Researcher: An isoleucine on an exposed strand, beside a helix, marks this site on an acylphosphatase from Bacillales. The target sequence is MIHQHLVVHGKVQGVGFRAYTARQAANLNIRGWVRNHPEGTVEINAAGSAEAMEAFVRAVKKGPPGSRVDLVEITSLDVPLTDQTFTIRR

The starting nanobody, numbered sequentially rather than by an antibody scheme, is QVQLVESGGGLVQVGGSLRLSCVVSGSIDGPWVLGWYRQAPGKRREMVADISDDNILNYAGSVKGRFTISRDNAKKTSYLQMNNVKPEDTGVYYCRLRTLLDYWGQGTQVTVSS

Predicted starting complex, target first:
């Protein structure tokens, strides 16, 4: 199981990004959460199988229609993610 | 043929900074990921940071906030900026390019001293 923290830069707020992310997470059995950050980024905390996480990151890089993803910063974390589902925060 | 040449390694004091470079020679077609691994004596090689052709940046948790990966496509070069180095950062640092094939550089030694 892979646990990663993602920070998504670009035109990513106000474009349905959090809902898109939650739908992708549900389809891939990813646990965690997504939120808008006050600085204009989208912040994601996510865990799943290595294969599911790879597909999830690709979906995040693509983003929903109307978004522009310029950069995705990922940090791999060793601690287990305890979330049982994927939720939208804020 | 693709070749990777690392440079910039050496001796650095705890808390100091060092910048590693990896120059890629040859042609790269298709999607790629270019990055850095390290190996300390007696330990397995571990991922440090990498960057994809479409700007997905990955960092090991142990280097978050201290190391920055970047690339210069015109120079076919990846950079690893190492700040606030710790003794645990000592090791041989390898450049790695993943395409359909997997390429490694020869490694450059980084030694952190007090």
């Amino acid at each position: 199981m892979i646990h990663q923290h993602l920070v998504v830069h670009g035109k990513v707020q106000g474009v349905g990004f959090r809902a898109y992310t939650a739908r992708q997470a549900a389809n891939l059995n990813i646990r965690g959460w997504v939120r808008n950050h006050p600085e204009g980024t989208v912040e994601i905390n996510a865990a799943g199988s290595a294969e599911a996480m790879e597909a999830f990151v690709r979906a995040v890089k693509k983003g929903p229609p109307g978004s522009r993803v310029d950069l995705v910063e990922i940090t791999s974390l060793d601690v287990p993610l305890t979330d049982q589902t994927f939720t939208i925060r804020r | 043929q693709v070749q990777l040449v690392e440079s910039g390694g050496g001796l650095v004091q705890v808390g100091g900074s060092l910048r590693l470079s990896c120059v890629v020679s040859g042609s790269i077609d298709g999607p790629w990921v270019l990055g850095w691994y390290r190996q300390a004596p007696g330990k397995r090689r571990e991922m440090v940071a990498d960057i994809s052709d479409d700007n997905i940046l990955n960092y090991a948790g142990s280097v978050k906030g201290r190391f920055t990966i970047s690339r210069d496509n015109a120079k076919k070069t990846s950079y690893l900026q190492m700040n606030n180095v710790k003794p645990e950062d000592t090791g041989v640092y390898y450049c790695r390019l993943r395409t359909l094939l997997d390429y490694w550089g020869q490694g450059t030694q980084v030694t952190v001293s007090s």

How do they meet?

Modeller: All structures and binding effects here are computed, not measured. The binder's CDR2 runs along the target strand carrying that isoleucine, I74. Binder N55, L57, Y59 and framework G61 pair through their backbones with target V72, I74 and S76, while binder D54 and I56 reach the helix. This design is our first reference, the running best against which each round is judged.

Researcher: What does N55->I/L57->M do in CDR2?

Modeller: It is predicted to weaken binding greatly, leaving no reliable pose. Binder N55 hydrogen-bonds to the backbone of target D70, which an isoleucine side chain cannot do, and binder L57 rests against target L71 and E73. Either swap could be responsible.

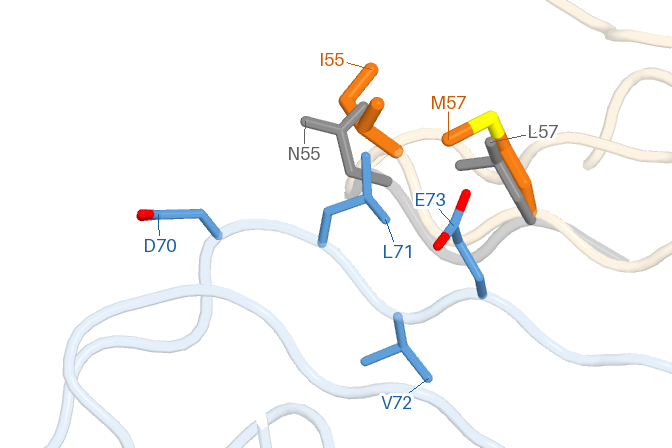
N55->I/L57->M overlaid on the reference pose near target D70, L71 and E73, with old side chains gray, new ones orange and target residues blue. The close-ups each come from a single predicted structure, whose polar contacts are dashed; only those that persist from model to model count as bonds in the text.

Researcher: And I56->F/L57->F?

Modeller: The calculation strongly disfavors it and finds no convincing arrangement. Binder I56 sits between helix and strand, against target V57, K61 and I74. The rings keep both positions hydrophobic but may be too bulky for closely paired backbones.

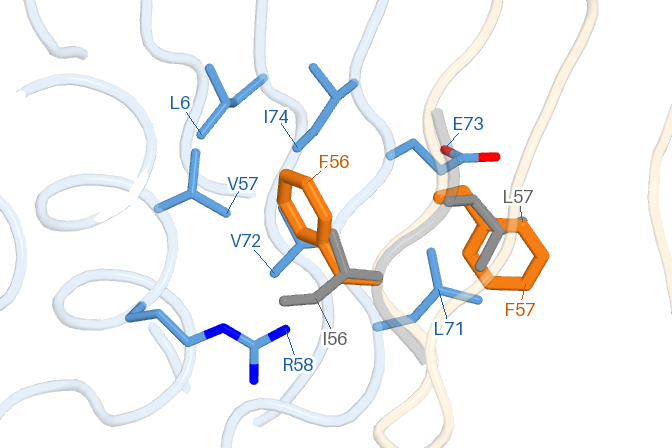
I56->F/L57->F overlaid on the reference pose near target V57, L71, E73 and I74.

Researcher: What about L57->N alone?

Modeller: It scores far below the reference, with its placement uncertain. Asparagine could still pair its backbone with target V72 and I74, so the likely loss is leucine's nonpolar contact with target L71 and E73, or its greater preference for strands.

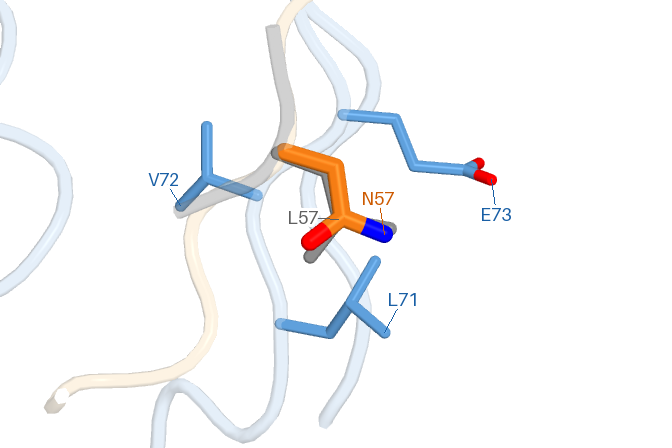
L57->N overlaid on the reference pose near target L71, V72 and E73.

Researcher: How does I56->W fare?

Modeller: It is predicted to be highly deleterious, and no dependable pose emerges. The space among target V57, K61 and I74 accommodates isoleucine but probably not a broad indole ring.

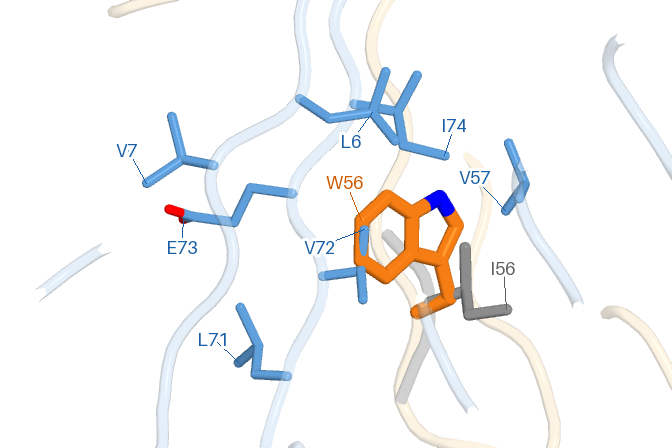
I56->W overlaid on the reference pose near target V57, V72 and I74.

Researcher: And I56->Y/N58->I?

Modeller: This pair is predicted to destabilize the complex severely, with no settled docking. Binder N58 lies against target I74, a plausible neighbor for isoleucine. Tyrosine repeats the aromatic bulk at binder 56, making it the likelier culprit, though the effects are not separated.

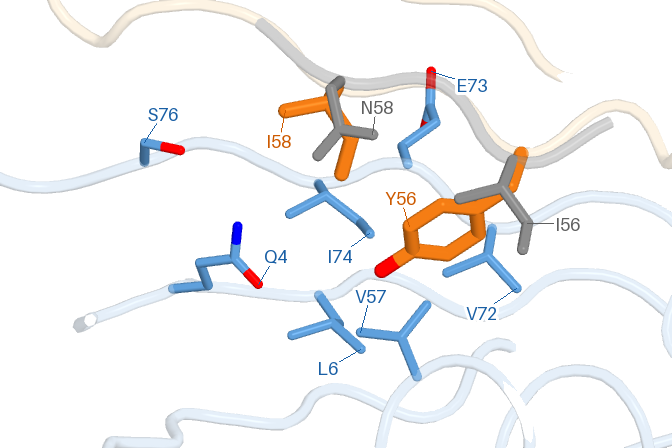
I56->Y/N58->I overlaid on the reference pose near target V57, I74 and S76.

Researcher: What happens with S52->N/L57->I?

Modeller: It scores far below the reference and cannot be placed reliably. Binder S52, in CDR2, has no lasting target contact. Isoleucine branches closer to the backbone than leucine and may fit target L71 and E73 differently, but asparagine could also disturb the loop.

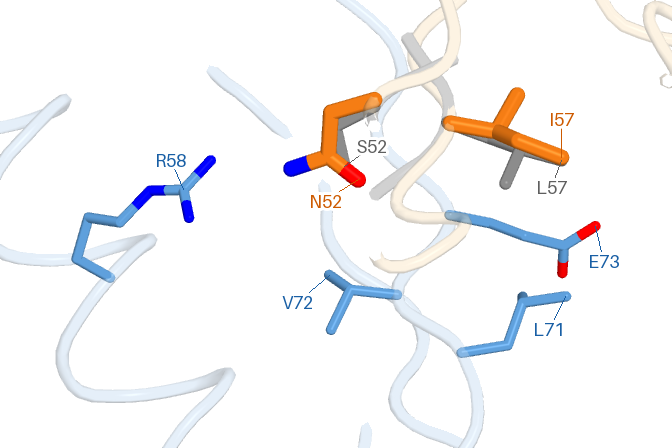
S52->N/L57->I overlaid on the reference pose near target R58, L71 and E73.

Researcher: What does D54->G do?

Modeller: The calculation disfavors it heavily and yields no trustworthy pose. Binder D54 rests against target K61 and hydrogen-bonds to it through the backbone. Glycine removes an acidic side chain beside a basic helix surface and may loosen the loop.

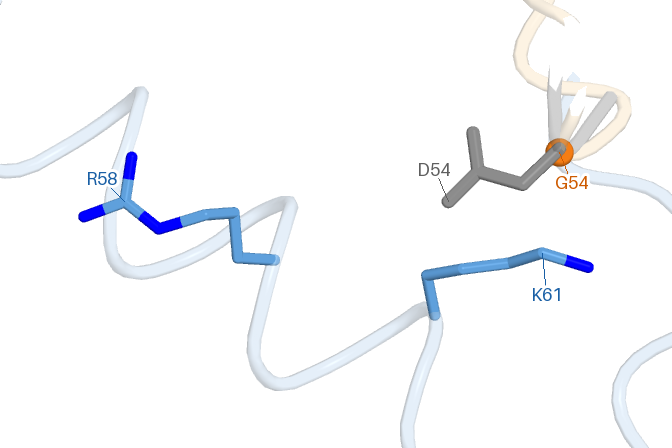
D54->G near target R58 and K61.

Researcher: And N55->S/I56->P?

Modeller: Predicted binding weakens sharply, with no clear pose. Serine may be too short to reach target D70 as binder N55 does. Proline gives up the reach of binder I56 and could distort the backbone pairing on either side.

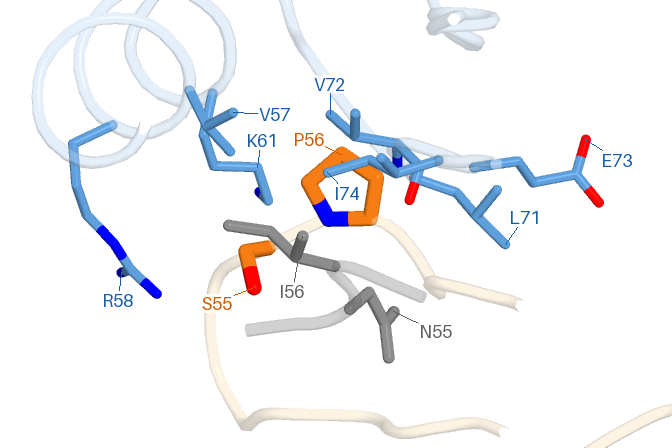
N55->S/I56->P overlaid on the reference pose near target V57, K61, V72 and I74.

Researcher: What about D29->S/L34->A in CDR1?

Modeller: It is predicted to be beneficial and becomes the reference. Neither position touches the target steadily, before or after, yet binder I56 gains contact with target V72, and binder N58 hydrogen-bonds to target S76. The new reference also shows binder D54 in a salt bridge with target R58, and binder N55 against target L71. The effect is presumably indirect, and neither swap can be credited alone.

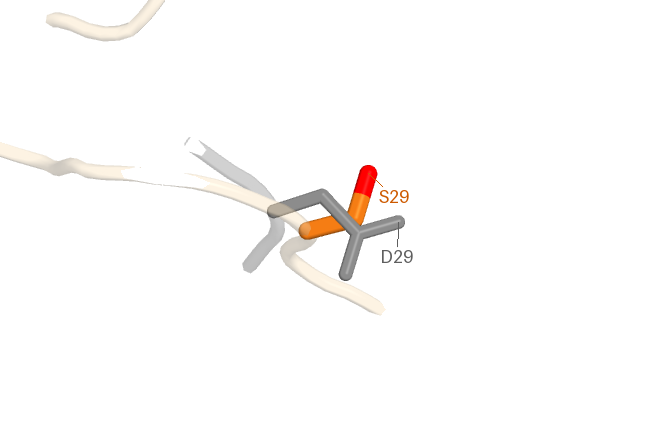
D29->S, with no target residue close enough to draw.

Researcher: From that reference, how does I56->V/N58->F do?

Modeller: It scores far lower, although a pose survives. The shorter binder V56 keeps target K61 and I74 but loses V57 and V72. Binder F58 still touches target I74 but cannot hydrogen-bond to S76. Binder L57 picks up target E73, while the salt bridge to target R58 disappears. Underfilling the space beside the helix may explain part of the drop.

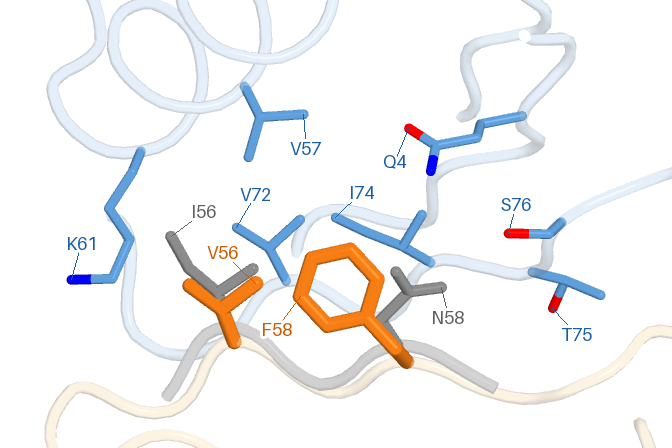
I56->V/N58->F near target V57, K61, V72, I74 and S76.

Researcher: And D54->E/N55->Y?

Modeller: It is strongly disfavored by the calculation, which leaves the pose unresolved. Glutamate keeps the charge of binder D54, but its extra length may misalign it with target R58. Tyrosine may crowd target D70 and L71, where binder N55 fits.

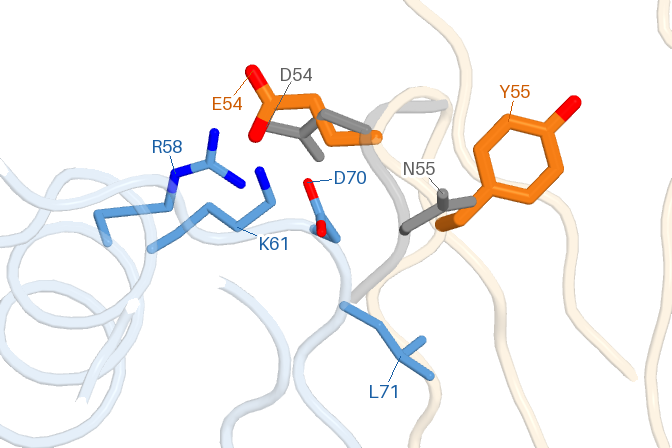
D54->E/N55->Y overlaid on the reference pose near target R58, K61, D70 and L71.

Researcher: What about D54->Y/N55->M?

Modeller: Severe destabilization of the complex is predicted, without a credible pose. Tyrosine cannot form the salt bridge to target R58, and methionine lacks the amide suited to the backbone of target D70.

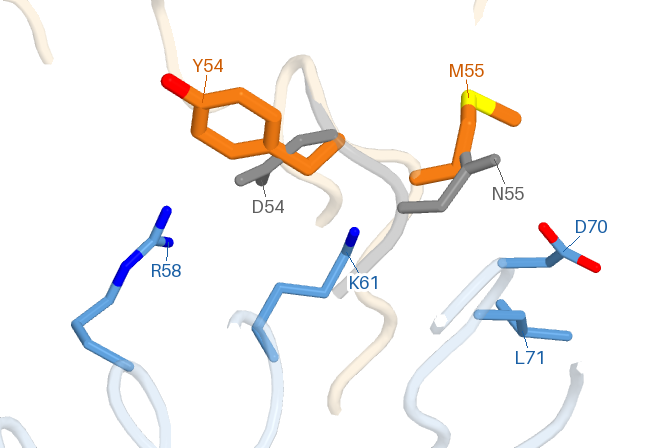
D54->Y/N55->M overlaid on the reference pose near target R58, K61, D70 and L71.

Researcher: How does D54->W/N58->K compare?

Modeller: It scores far below the reference and finds no firm placement. Tryptophan puts uncharged bulk beside target R58 and K61, while lysine brings a long, charged chain to target I74 and S76. Either could be costly.

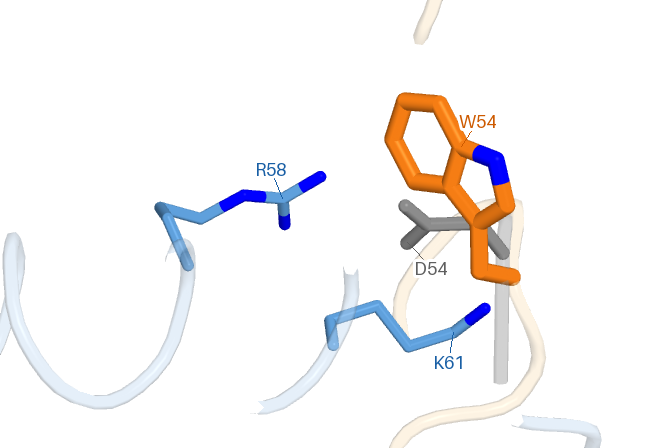
D54->W overlaid on the reference pose near target R58 and K61.

Researcher: And N58->E/L100->S?

Modeller: It is predicted to weaken binding, though less drastically. Binder E58 keeps asparagine's contacts with target I74 and S76 and adds a hydrogen bond to target Q4. Binder 100, in CDR3, makes no steady contact either way. The contacts do not explain the decline, though a charge beside nonpolar I74 may cost more than the bond returns.

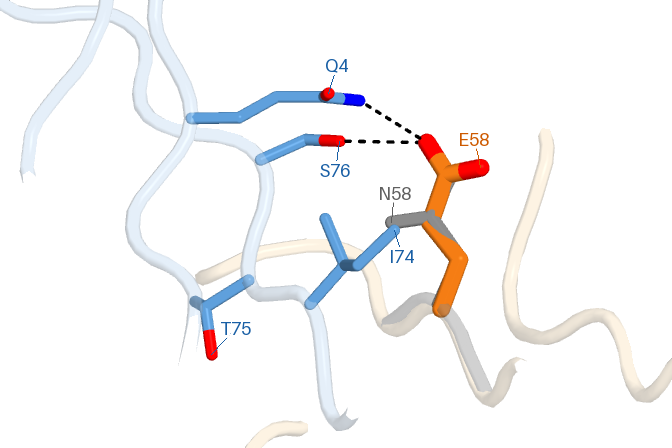
N58->E near target Q4, I74, T75 and S76.

Researcher: What does D54->E/L57->E do?

Modeller: It is predicted to be very deleterious, with no reliable docking. Besides lengthening the acid facing target R58, it replaces the leucine against target L71 with a negative charge that target E73 may repel.

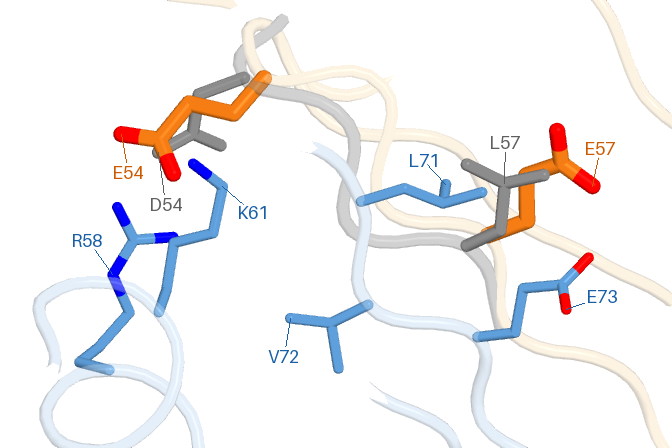
D54->E/L57->E overlaid on the reference pose near target R58, K61, L71 and E73.

Researcher: And L100->S alone?

Modeller: It is predicted to be neutral, so the reference stays. Neither leucine nor serine engages the target steadily. This points to N58->E as the cause of the decline when the two are combined.

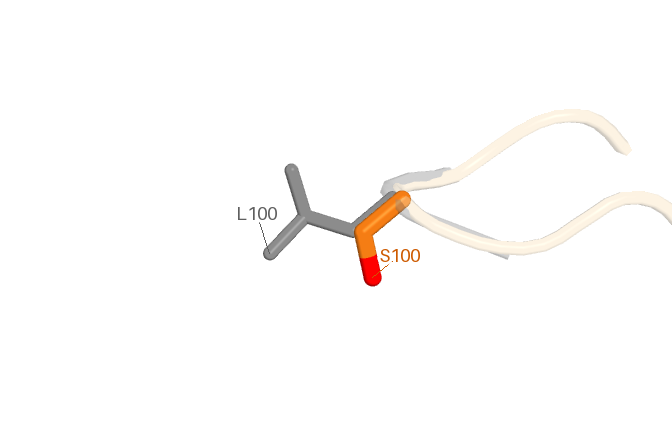
L100->S, with no target residue close enough to draw.

Researcher: What about N58->T?

Modeller: The calculation favors it, and it becomes the reference. Binder T58 keeps the contact with target I74 but loses the hydrogen bond to target S76, so contacts alone do not explain the gain. Small, uncharged and branched near the backbone, threonine may steady the strand that pairs with the target.

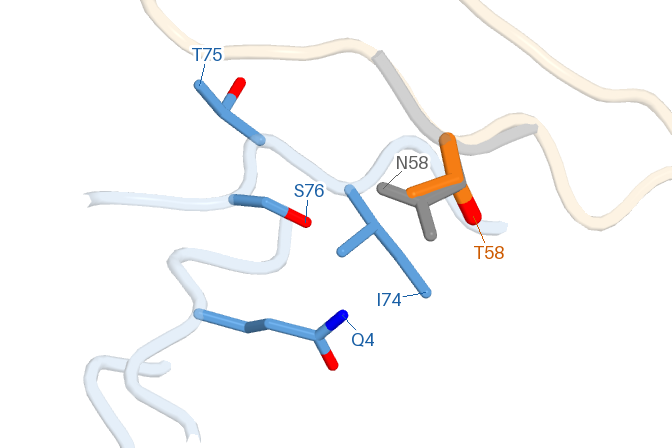
N58->T near target Q4, I74, T75 and S76.

Researcher: Which design is best overall?

Modeller: The one carrying D29->S/L34->A/N58->T, which scores far above the start and has a confidently predicted interface: QVQLVESGGGLVQVGGSLRLSCVVSGSISGPWVAGWYRQAPGKRREMVADISDDNILTYAGSVKGRFTISRDNAKKTSYLQMNNVKPEDTGVYYCRLRTLLDYWGQGTQVTVSS

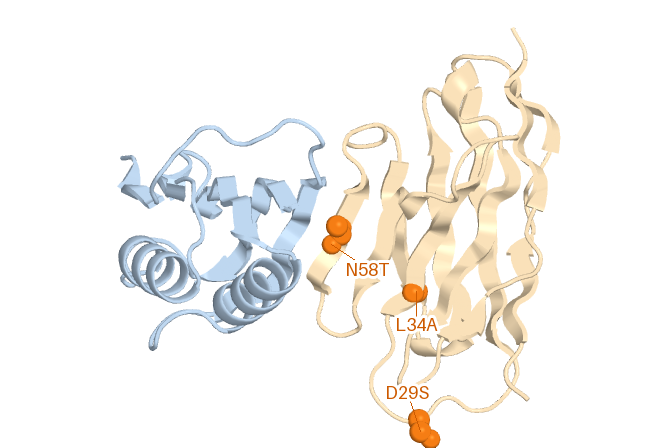
The whole final complex, with the target pale blue, the binder pale orange and side chains that differ from the start as orange spheres.

Researcher: What does this target want from a binder?

Modeller: The predictions favor a strand that pairs with target V72, I74 and S76 through the backbones of binder 55, 57, 59 and 61, with binder K64 resting on target T75. Along the binder, they favor aspartate at 54 for target R58 and K61, asparagine at 55 for the D70 backbone, and isoleucine at 56 between helix and strand. They also favor leucine at 57 against target L71, threonine at 58 against target I74, and the S29 and A34 pair outside the interface.

They argue against glycine at binder 54, aromatic bulk at 56, a polar residue at 57 and probably a charge at 58. Every variant altering binder 54 to 57 scores far lower, although many carry two swaps, and an extra hydrogen bond does not guarantee stronger predicted binding.